Mutating a minibinder against tRNA (guanine37-N1)-methyltransferase

The target is bacterial tRNA (guanine37-N1)-methyltransferase: MPNLYVALTHYPVVDKRGDIITSAVTNLDLHDISRAVKTYGVKSFYVVTPLIDQQGLVQKITSHWTSGSGGVYNPARRRALELIKVRDTIADVLEDINTVEGIYPKTVATCARRYPNSTGYKEFRKILNTGEPHLLIFGTAWGLAESFIAEADYLLEPIEGPTEYNHLSVRTAAGIILDRLLGSGSY

The starting minibinder is: HLTEEEIDRRALAYLGVQVAQARILLLDEVPQFGYTDEEIEKMLEAFADHMYPFFVDMVKRNQ

Structure prediction before any mutation:
Amino acid sequence: MPNLYVALTHYPVVDKRGDIITSAVTNLDLHDISRAVKTYGVKSFYVVTPLIDQQGLVQKITSHWTSGSGGVYNPARRRALELIKVRDTIADVLEDINTVEGIYPKTVATCARRYPNSTGYKEFRKILNTGEPHLLIFGTAWGLAESFIAEADYLLEPIEGPTEYNHLSVRTAAGIILDRLLGSGSY
Amino acid sequence: HLTEEEIDRRALAYLGVQVAQARILLLDEVPQFGYTDEEIEKMLEAFADHMYPFFVDMVKRNQ
Repeated sequence: MPNLYVALTHYPVVDKRGDIITSAVTNLDLHDISRAVKTYGVKSFYVVTPLIDQQGLVQKITSHWTSGSGGVYNPARRRALELIKVRDTIADVLEDINTVEGIYPKTVATCARRYPNSTGYKEFRKILNTGEPHLLIFGTAWGLAESFIAEADYLLEPIEGPTEYNHLSVRTAAGIILDRLLGSGSY
Repeated sequence: HLTEEEIDRRALAYLGVQVAQARILLLDEVPQFGYTDEEIEKMLEAFADHMYPFFVDMVKRNQ
């Protein structure tokens, strides 16, 4: 099993103009991404926001499905949402993983745009197979802040189709990327 | 400072958004799990009861 963690960060992300913002957490992202990460054997799914009310919202929603009556009706959903951890910042996520693993993970940024230093999926699958812990980071809104991308240890190449349309939801992007990195097939 | 009625109204507005989203999630699972309309409403009532105190507290903290 690869030693992979996932973060969905709501700060620092950018809006349409490129200004740094904090985006809101959505229920669809929580449920769809937790199910994807559970499917592929990701160790934890971090939801990152500095906003106290958003942290509380995530924790309250997830508790319904993990320790509340929601988990009785749908045990499979319970098992997926149990992977969710809430943290203030990516730095806090790195500290949490360091506590569990005994070393800091390598960070892996995602972006819809191609950069010269992007790492391909085939190459990154080999890197994951070394067993070194990695944190795969997704941004909401219009993406991760450029300064954050510049500091990451790796940047994955974007998902590109045959058209110029490049507006996948983060939930869809996470599913595609996880399958490319951890899936069994060469589809 | 908000009256108790104003706190309740704002909390119910936040709750309505979350209940609507939960309904969508449950409806998406009907083909797989066969939930009846009665089961969906019972599950949403439990969810609403779970979430309502959180929104009341949130509104109070932010007044």

Nothing here is measured in the laboratory; every structure and every effect on binding is a model's prediction.

1. Is N62T a gain-of-affinity mutation? No, it reduces predicted affinity. N62, on the binder's second helix, hydrogen-bonds to target D53, whereas threonine only grazes it, perhaps because its polar group has less reach. Binder H50 also loses a hydrogen bond to the backbone of target H64. The starting design remains the template, meaning the best design so far, on which each step is built.

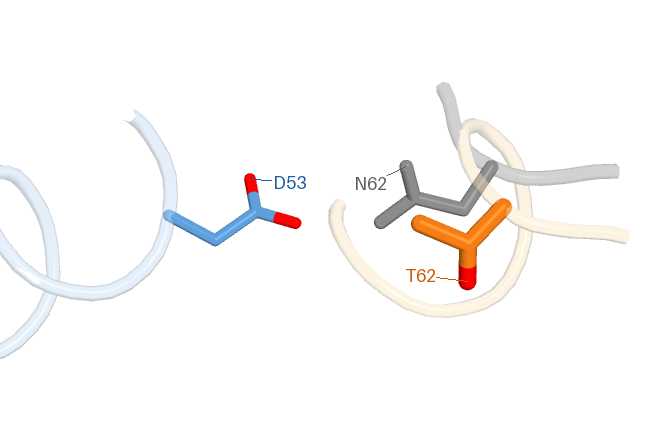
N62T beside target D53, with the old side chain in gray, the new one in orange and the target in blue. The close-ups each come from a single predicted structure, whose polar contacts are dashed; the discussion ignores those that don't recur across predictions.

2. Does the Q18W variant hold on to the target more tightly? Seemingly not; its predicted grip loosens greatly. Q18, on the binder's first helix, hydrogen-bonds to target N27. With tryptophan there, the model cannot place the binder reliably, so the new contacts are unknown. The large ring may simply not fit.

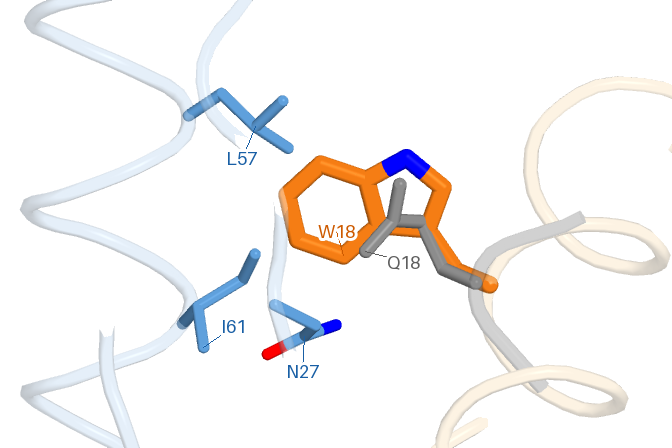
Q18W laid onto the template's pose, near target N27, L57 and I61.

3. How should the M58E variant rank against the template in binding the target? Far below it, by prediction. M58, on the binder's second helix, rests against target D53, and the variant has no dependable binding pose. A plausible reason is that glutamate brings a negative charge next to an aspartate.

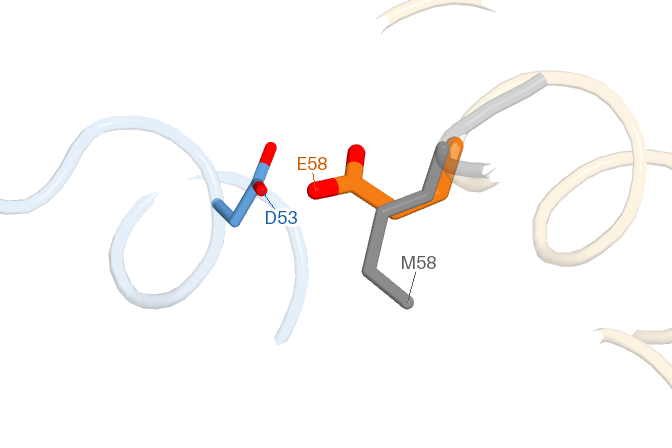
M58E overlaid on the template's pose, beside target D53.

4. Is complex formation favoured or disfavoured by F54L? Strongly disfavoured, the model predicts. The ring of F54, on the binder's second helix, lies across target G56, L57 and K60. The variant's placement is uncertain. Leucine is still hydrophobic, which suggests that this stretch of target helix needs the breadth of a flat ring.

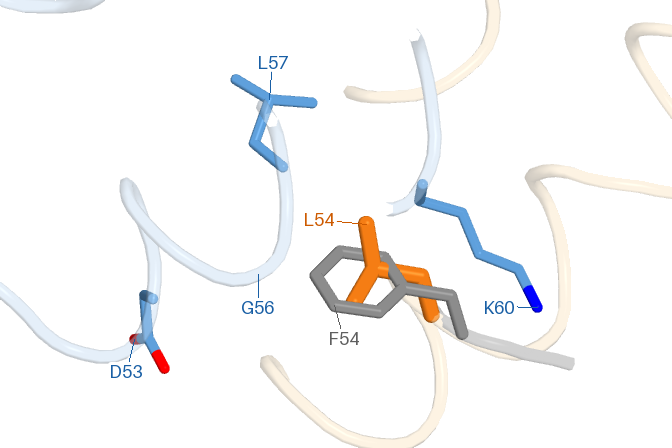
F54L with target D53, G56, L57 and K60.

5. Does F47S bring a gain in affinity? No, predicted affinity falls sharply. F47, also on the binder's second helix, packs against target H64. No convincing complex emerges with serine, whose small polar side chain probably leaves that surface uncovered.

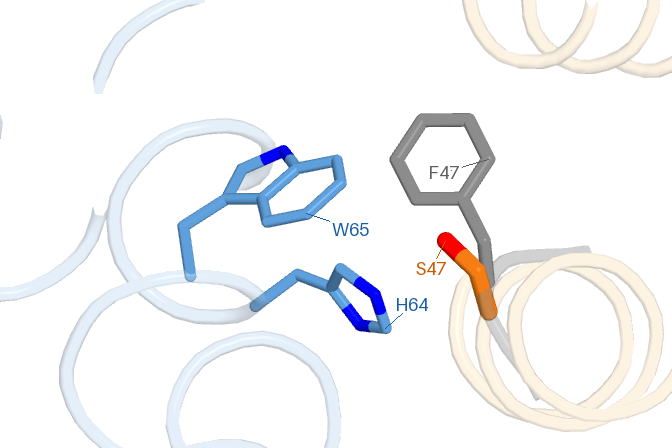
F47S laid onto the template's pose, near target H64 and W65.

6. Does the F47H variant grip the target more tightly? Seemingly not; its modelled hold weakens. Histidine keeps a ring where phenylalanine meets target H64, but a smaller, more polar one, and the pose is again unreliable. The setback is milder than with serine, so ring bulk may supply part of what this position needs.

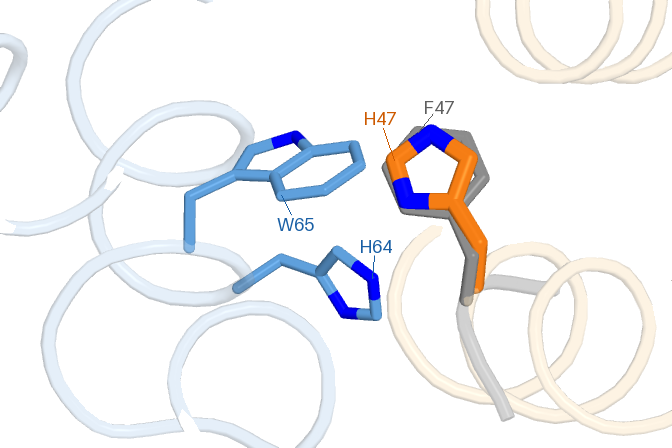
F47H with target H64 and W65.

7. Where does Q18R+A46G rank against the template? Far below it in predicted binding. In the template, binder Q18 hydrogen-bonds to target N27, while A46, on the binder's second helix, just brushes target H64 and S69. The variant cannot be positioned with confidence. Arginine may be too long and glycine may destabilise the helix, but their effects cannot be separated here.

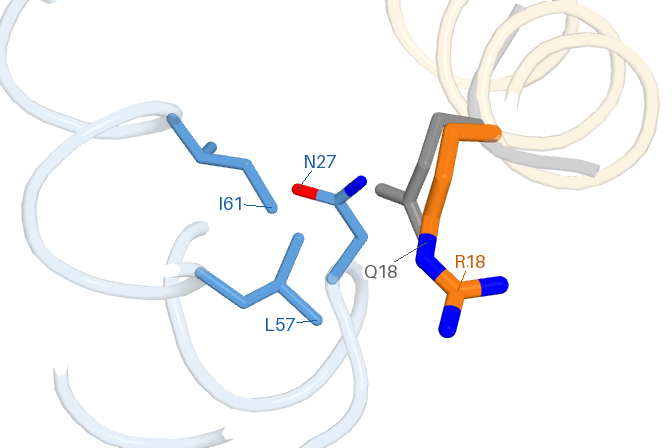
Q18R overlaid on the template's pose, near target N27, L57 and I61.

8. Does Q18L favour or disfavour the complex? It is computed to disfavour it heavily. Leucine's side chain cannot hydrogen-bond to target N27 as glutamine's does, and no trustworthy pose results. Since leucine is modest in size, polarity or shape seems to matter here as well as bulk.

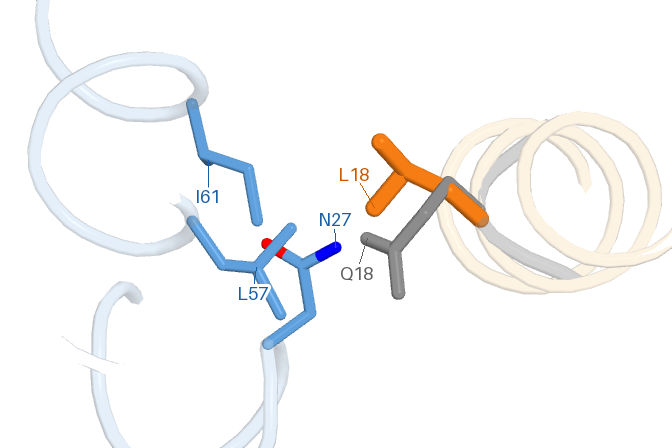
Q18L laid onto the template's pose, with target N27, L57 and I61.

9. Is M43Q a gain-of-affinity mutation? Yes, predicted affinity improves greatly. At this site on the binder's second helix, methionine and glutamine both pack against target Y73, so the local contact does not explain the gain. Elsewhere, binder L25, E29 and F47 gain packing against target L28, R77 and W65, respectively, while binder Q18 loses its hydrogen bond to target N27. The binder may be settling a little differently. This variant becomes the template.

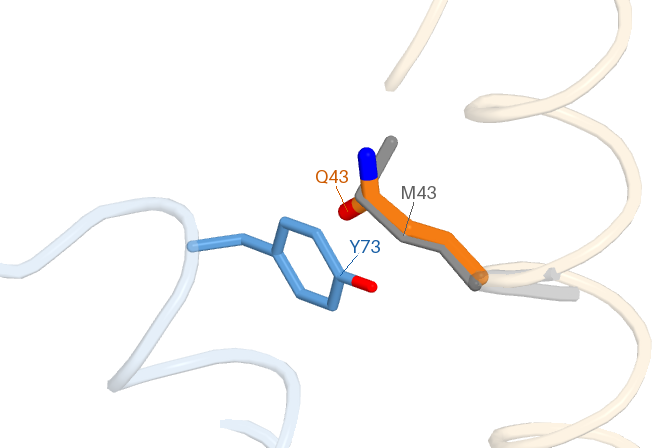
M43Q beside target Y73.

10. Does the Q18N variant hold the target more firmly? Seemingly yes; its predicted grip tightens. In the current template, binder Q18 only skims target N27, L57 and I61. Asparagine restores the hydrogen bond to N27, and binder Q21 gains one to the same residue, suggesting that the shorter amide suits the spacing. Binder L26 replaces F47 in packing against target W65, and binder E29 loses its packing against target R77. Q18N joins M43Q in the template.

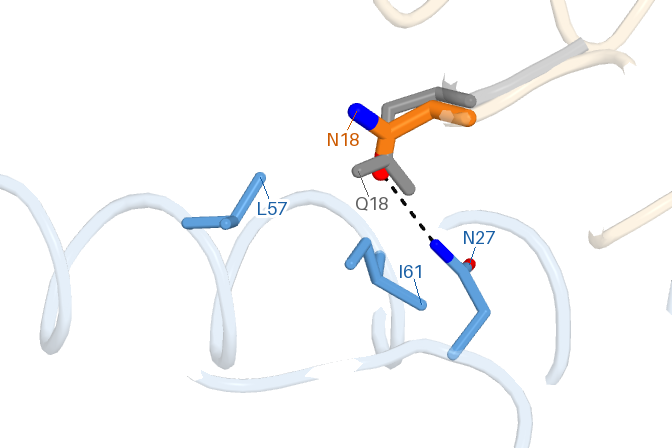
Q18N with target N27, L57 and I61.

11. How should the E29W variant rank against the template? Below it in modelled binding. E29, on the binder's first helix, hydrogen-bonds to target N74 and forms a salt bridge with target R77. Tryptophan instead lies against target R35, N74, A76 and R77. Binder Y35 gains packing with target Y73, while binder H50 loses packing with target S63. Broader contact apparently does not repay the loss of a negative charge beside arginines.

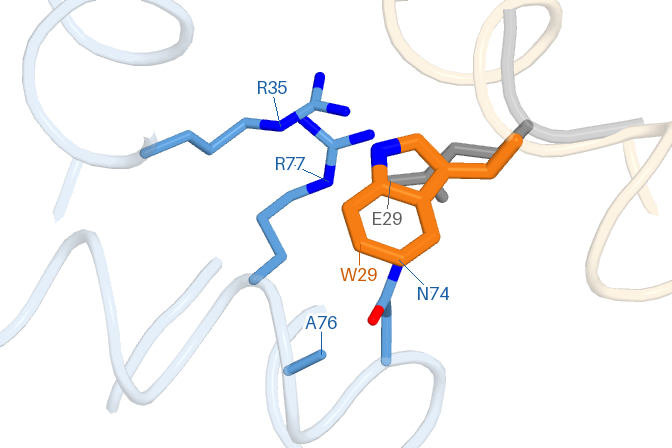
E29W among target R35, N74, A76 and R77.

12. Is complex formation favoured or disfavoured by N18D+R61V? Disfavoured, according to the model. Aspartate at binder position 18 keeps the hydrogen bond to target N27. Near the end of the binder's second helix, R61 forms a salt bridge with target D53, whereas valine makes no lasting contact. The lost bridge is a likely cause, though the new charge at 18 could also contribute.

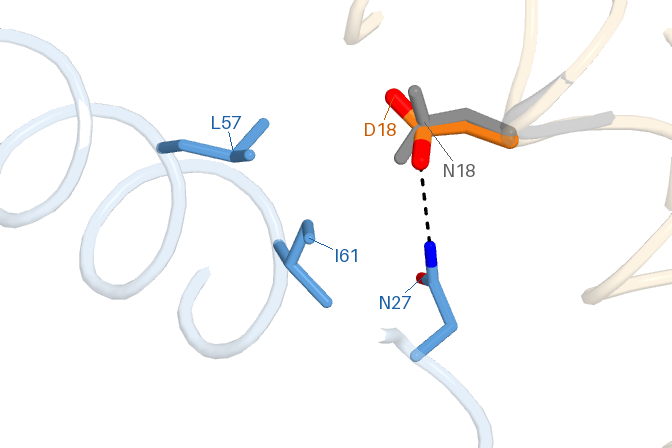
N18D with target N27, L57 and I61.

13. Does L25N raise affinity? No, computed affinity drops steeply. L25, on the binder's first helix, sits against target L28 and H31. Asparagine keeps the H31 packing and adds a hydrogen bond there, plus a backbone hydrogen bond with target R77, but gives up L28. Binder Y35 gains a hydrogen bond to the backbone of target Y73, and binder H50 loses packing with target S63. Hydrophobic contact seems worth more here than the added polar bonds.

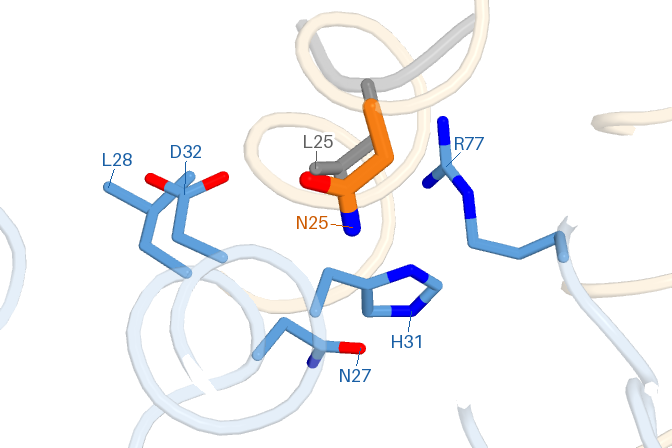
L25N among target N27, L28, H31, D32 and R77.

14. Does the E29Y variant cling to the target more tightly? Seemingly not; its predicted hold is much looser. Tyrosine cannot reproduce glutamate's salt bridge with target R77, and the pose is too uncertain to show new contacts. Both aromatic replacements at this position lose ground, which points to a preference for the acid.

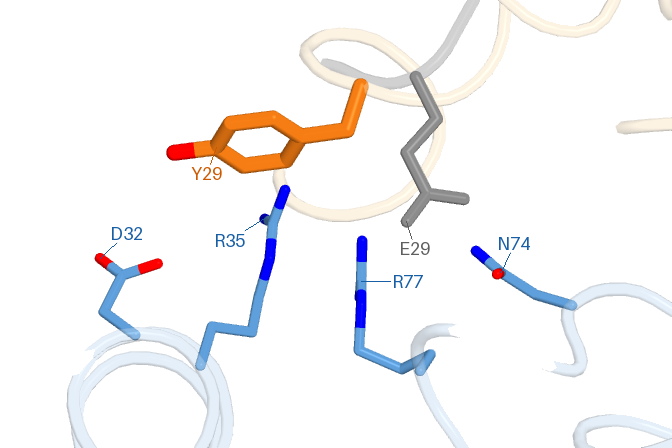
E29Y with target D32, R35, N74 and R77.

15. Where should Q21S+R61K stand against the template? Far below it in expected binding. Q21, on the binder's first helix, packs against target N27 and hydrogen-bonds to both its side chain and its backbone; serine loses the backbone bond. Lysine at binder position 61 keeps the positive charge but not the salt bridge to target D53. Binder D28 also loses its salt bridge with target R35. Shorter reach may matter at both mutated sites, but neither mutation is tested alone.

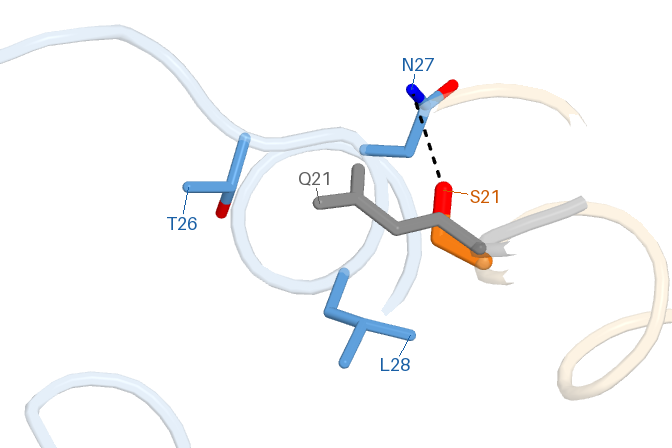
Q21S beside target T26, N27 and L28.

16. Does A22V+A46D favour or disfavour complex formation? It is predicted to favour it. On the binder's first helix, A22 hardly reaches target W65, while the larger valine packs against it. On the second, aspartate trades the faint contact of A46 with target H64 and S69 for a hydrogen bond to target Y73. Binder F47 regains packing against W65 as binder L26 loses it. Either mutation, or both, could account for the gain, and both enter the template.

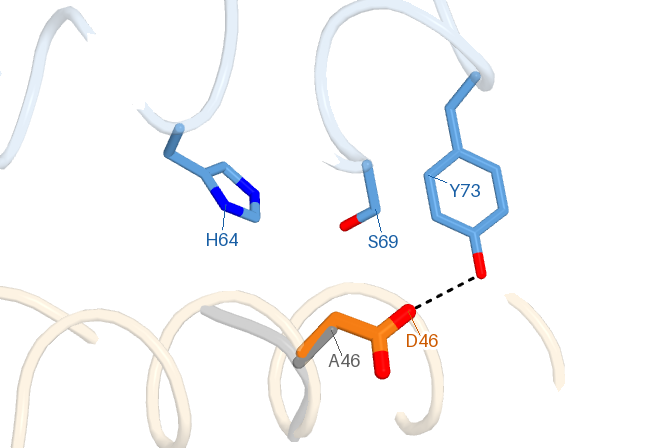
A46D with target H64, S69 and Y73.

The best design overall carries Q18N+A22V+M43Q+A46D. It is predicted to bind far better than the starting design, and its interface is modelled with confidence.

Its sequence is: HLTEEEIDRRALAYLGVNVAQVRILLLDEVPQFGYTDEEIEKQLEDFADHMYPFFVDMVKRNQ

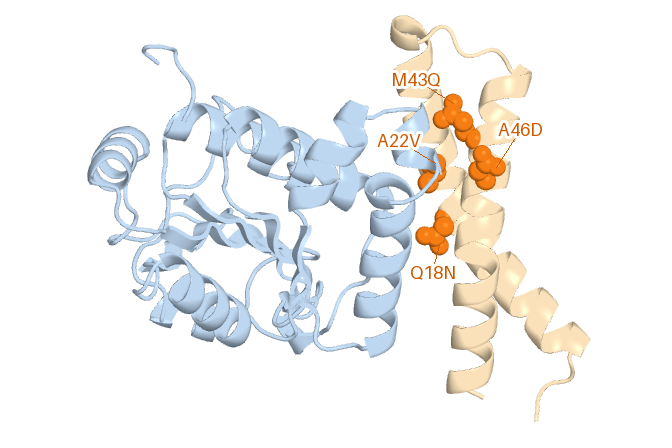
The whole final complex, with the target in pale blue, the binder in pale orange and the side chains that differ from the start as orange spheres.

On the binder's first helix, the predictions favour amides facing target N27: a short one at 18 and glutamine at 21. They favour leucine at 25, against target L28 and H31, and an acid at 29, for target N74 and R77. Valine at 22, against target W65, is supported only together with aspartate at 46.

On the second helix, they favour glutamine at 43, which joins that aspartate at target Y73. Phenylalanine is preferred at 47, against target H64 and W65, and at 54, across target G56, L57 and K60. Binder M58, R61 and N62 meet target D53, though the evidence for R61 comes only from paired mutations. Binder F33, H50, M51 and F55 also line the interface but are never varied.

The predictions argue against bulky or nonpolar side chains at 18, asparagine at 25, aromatics at 29, smaller replacements at 47 or 54, an acid at 58 and threonine at 62.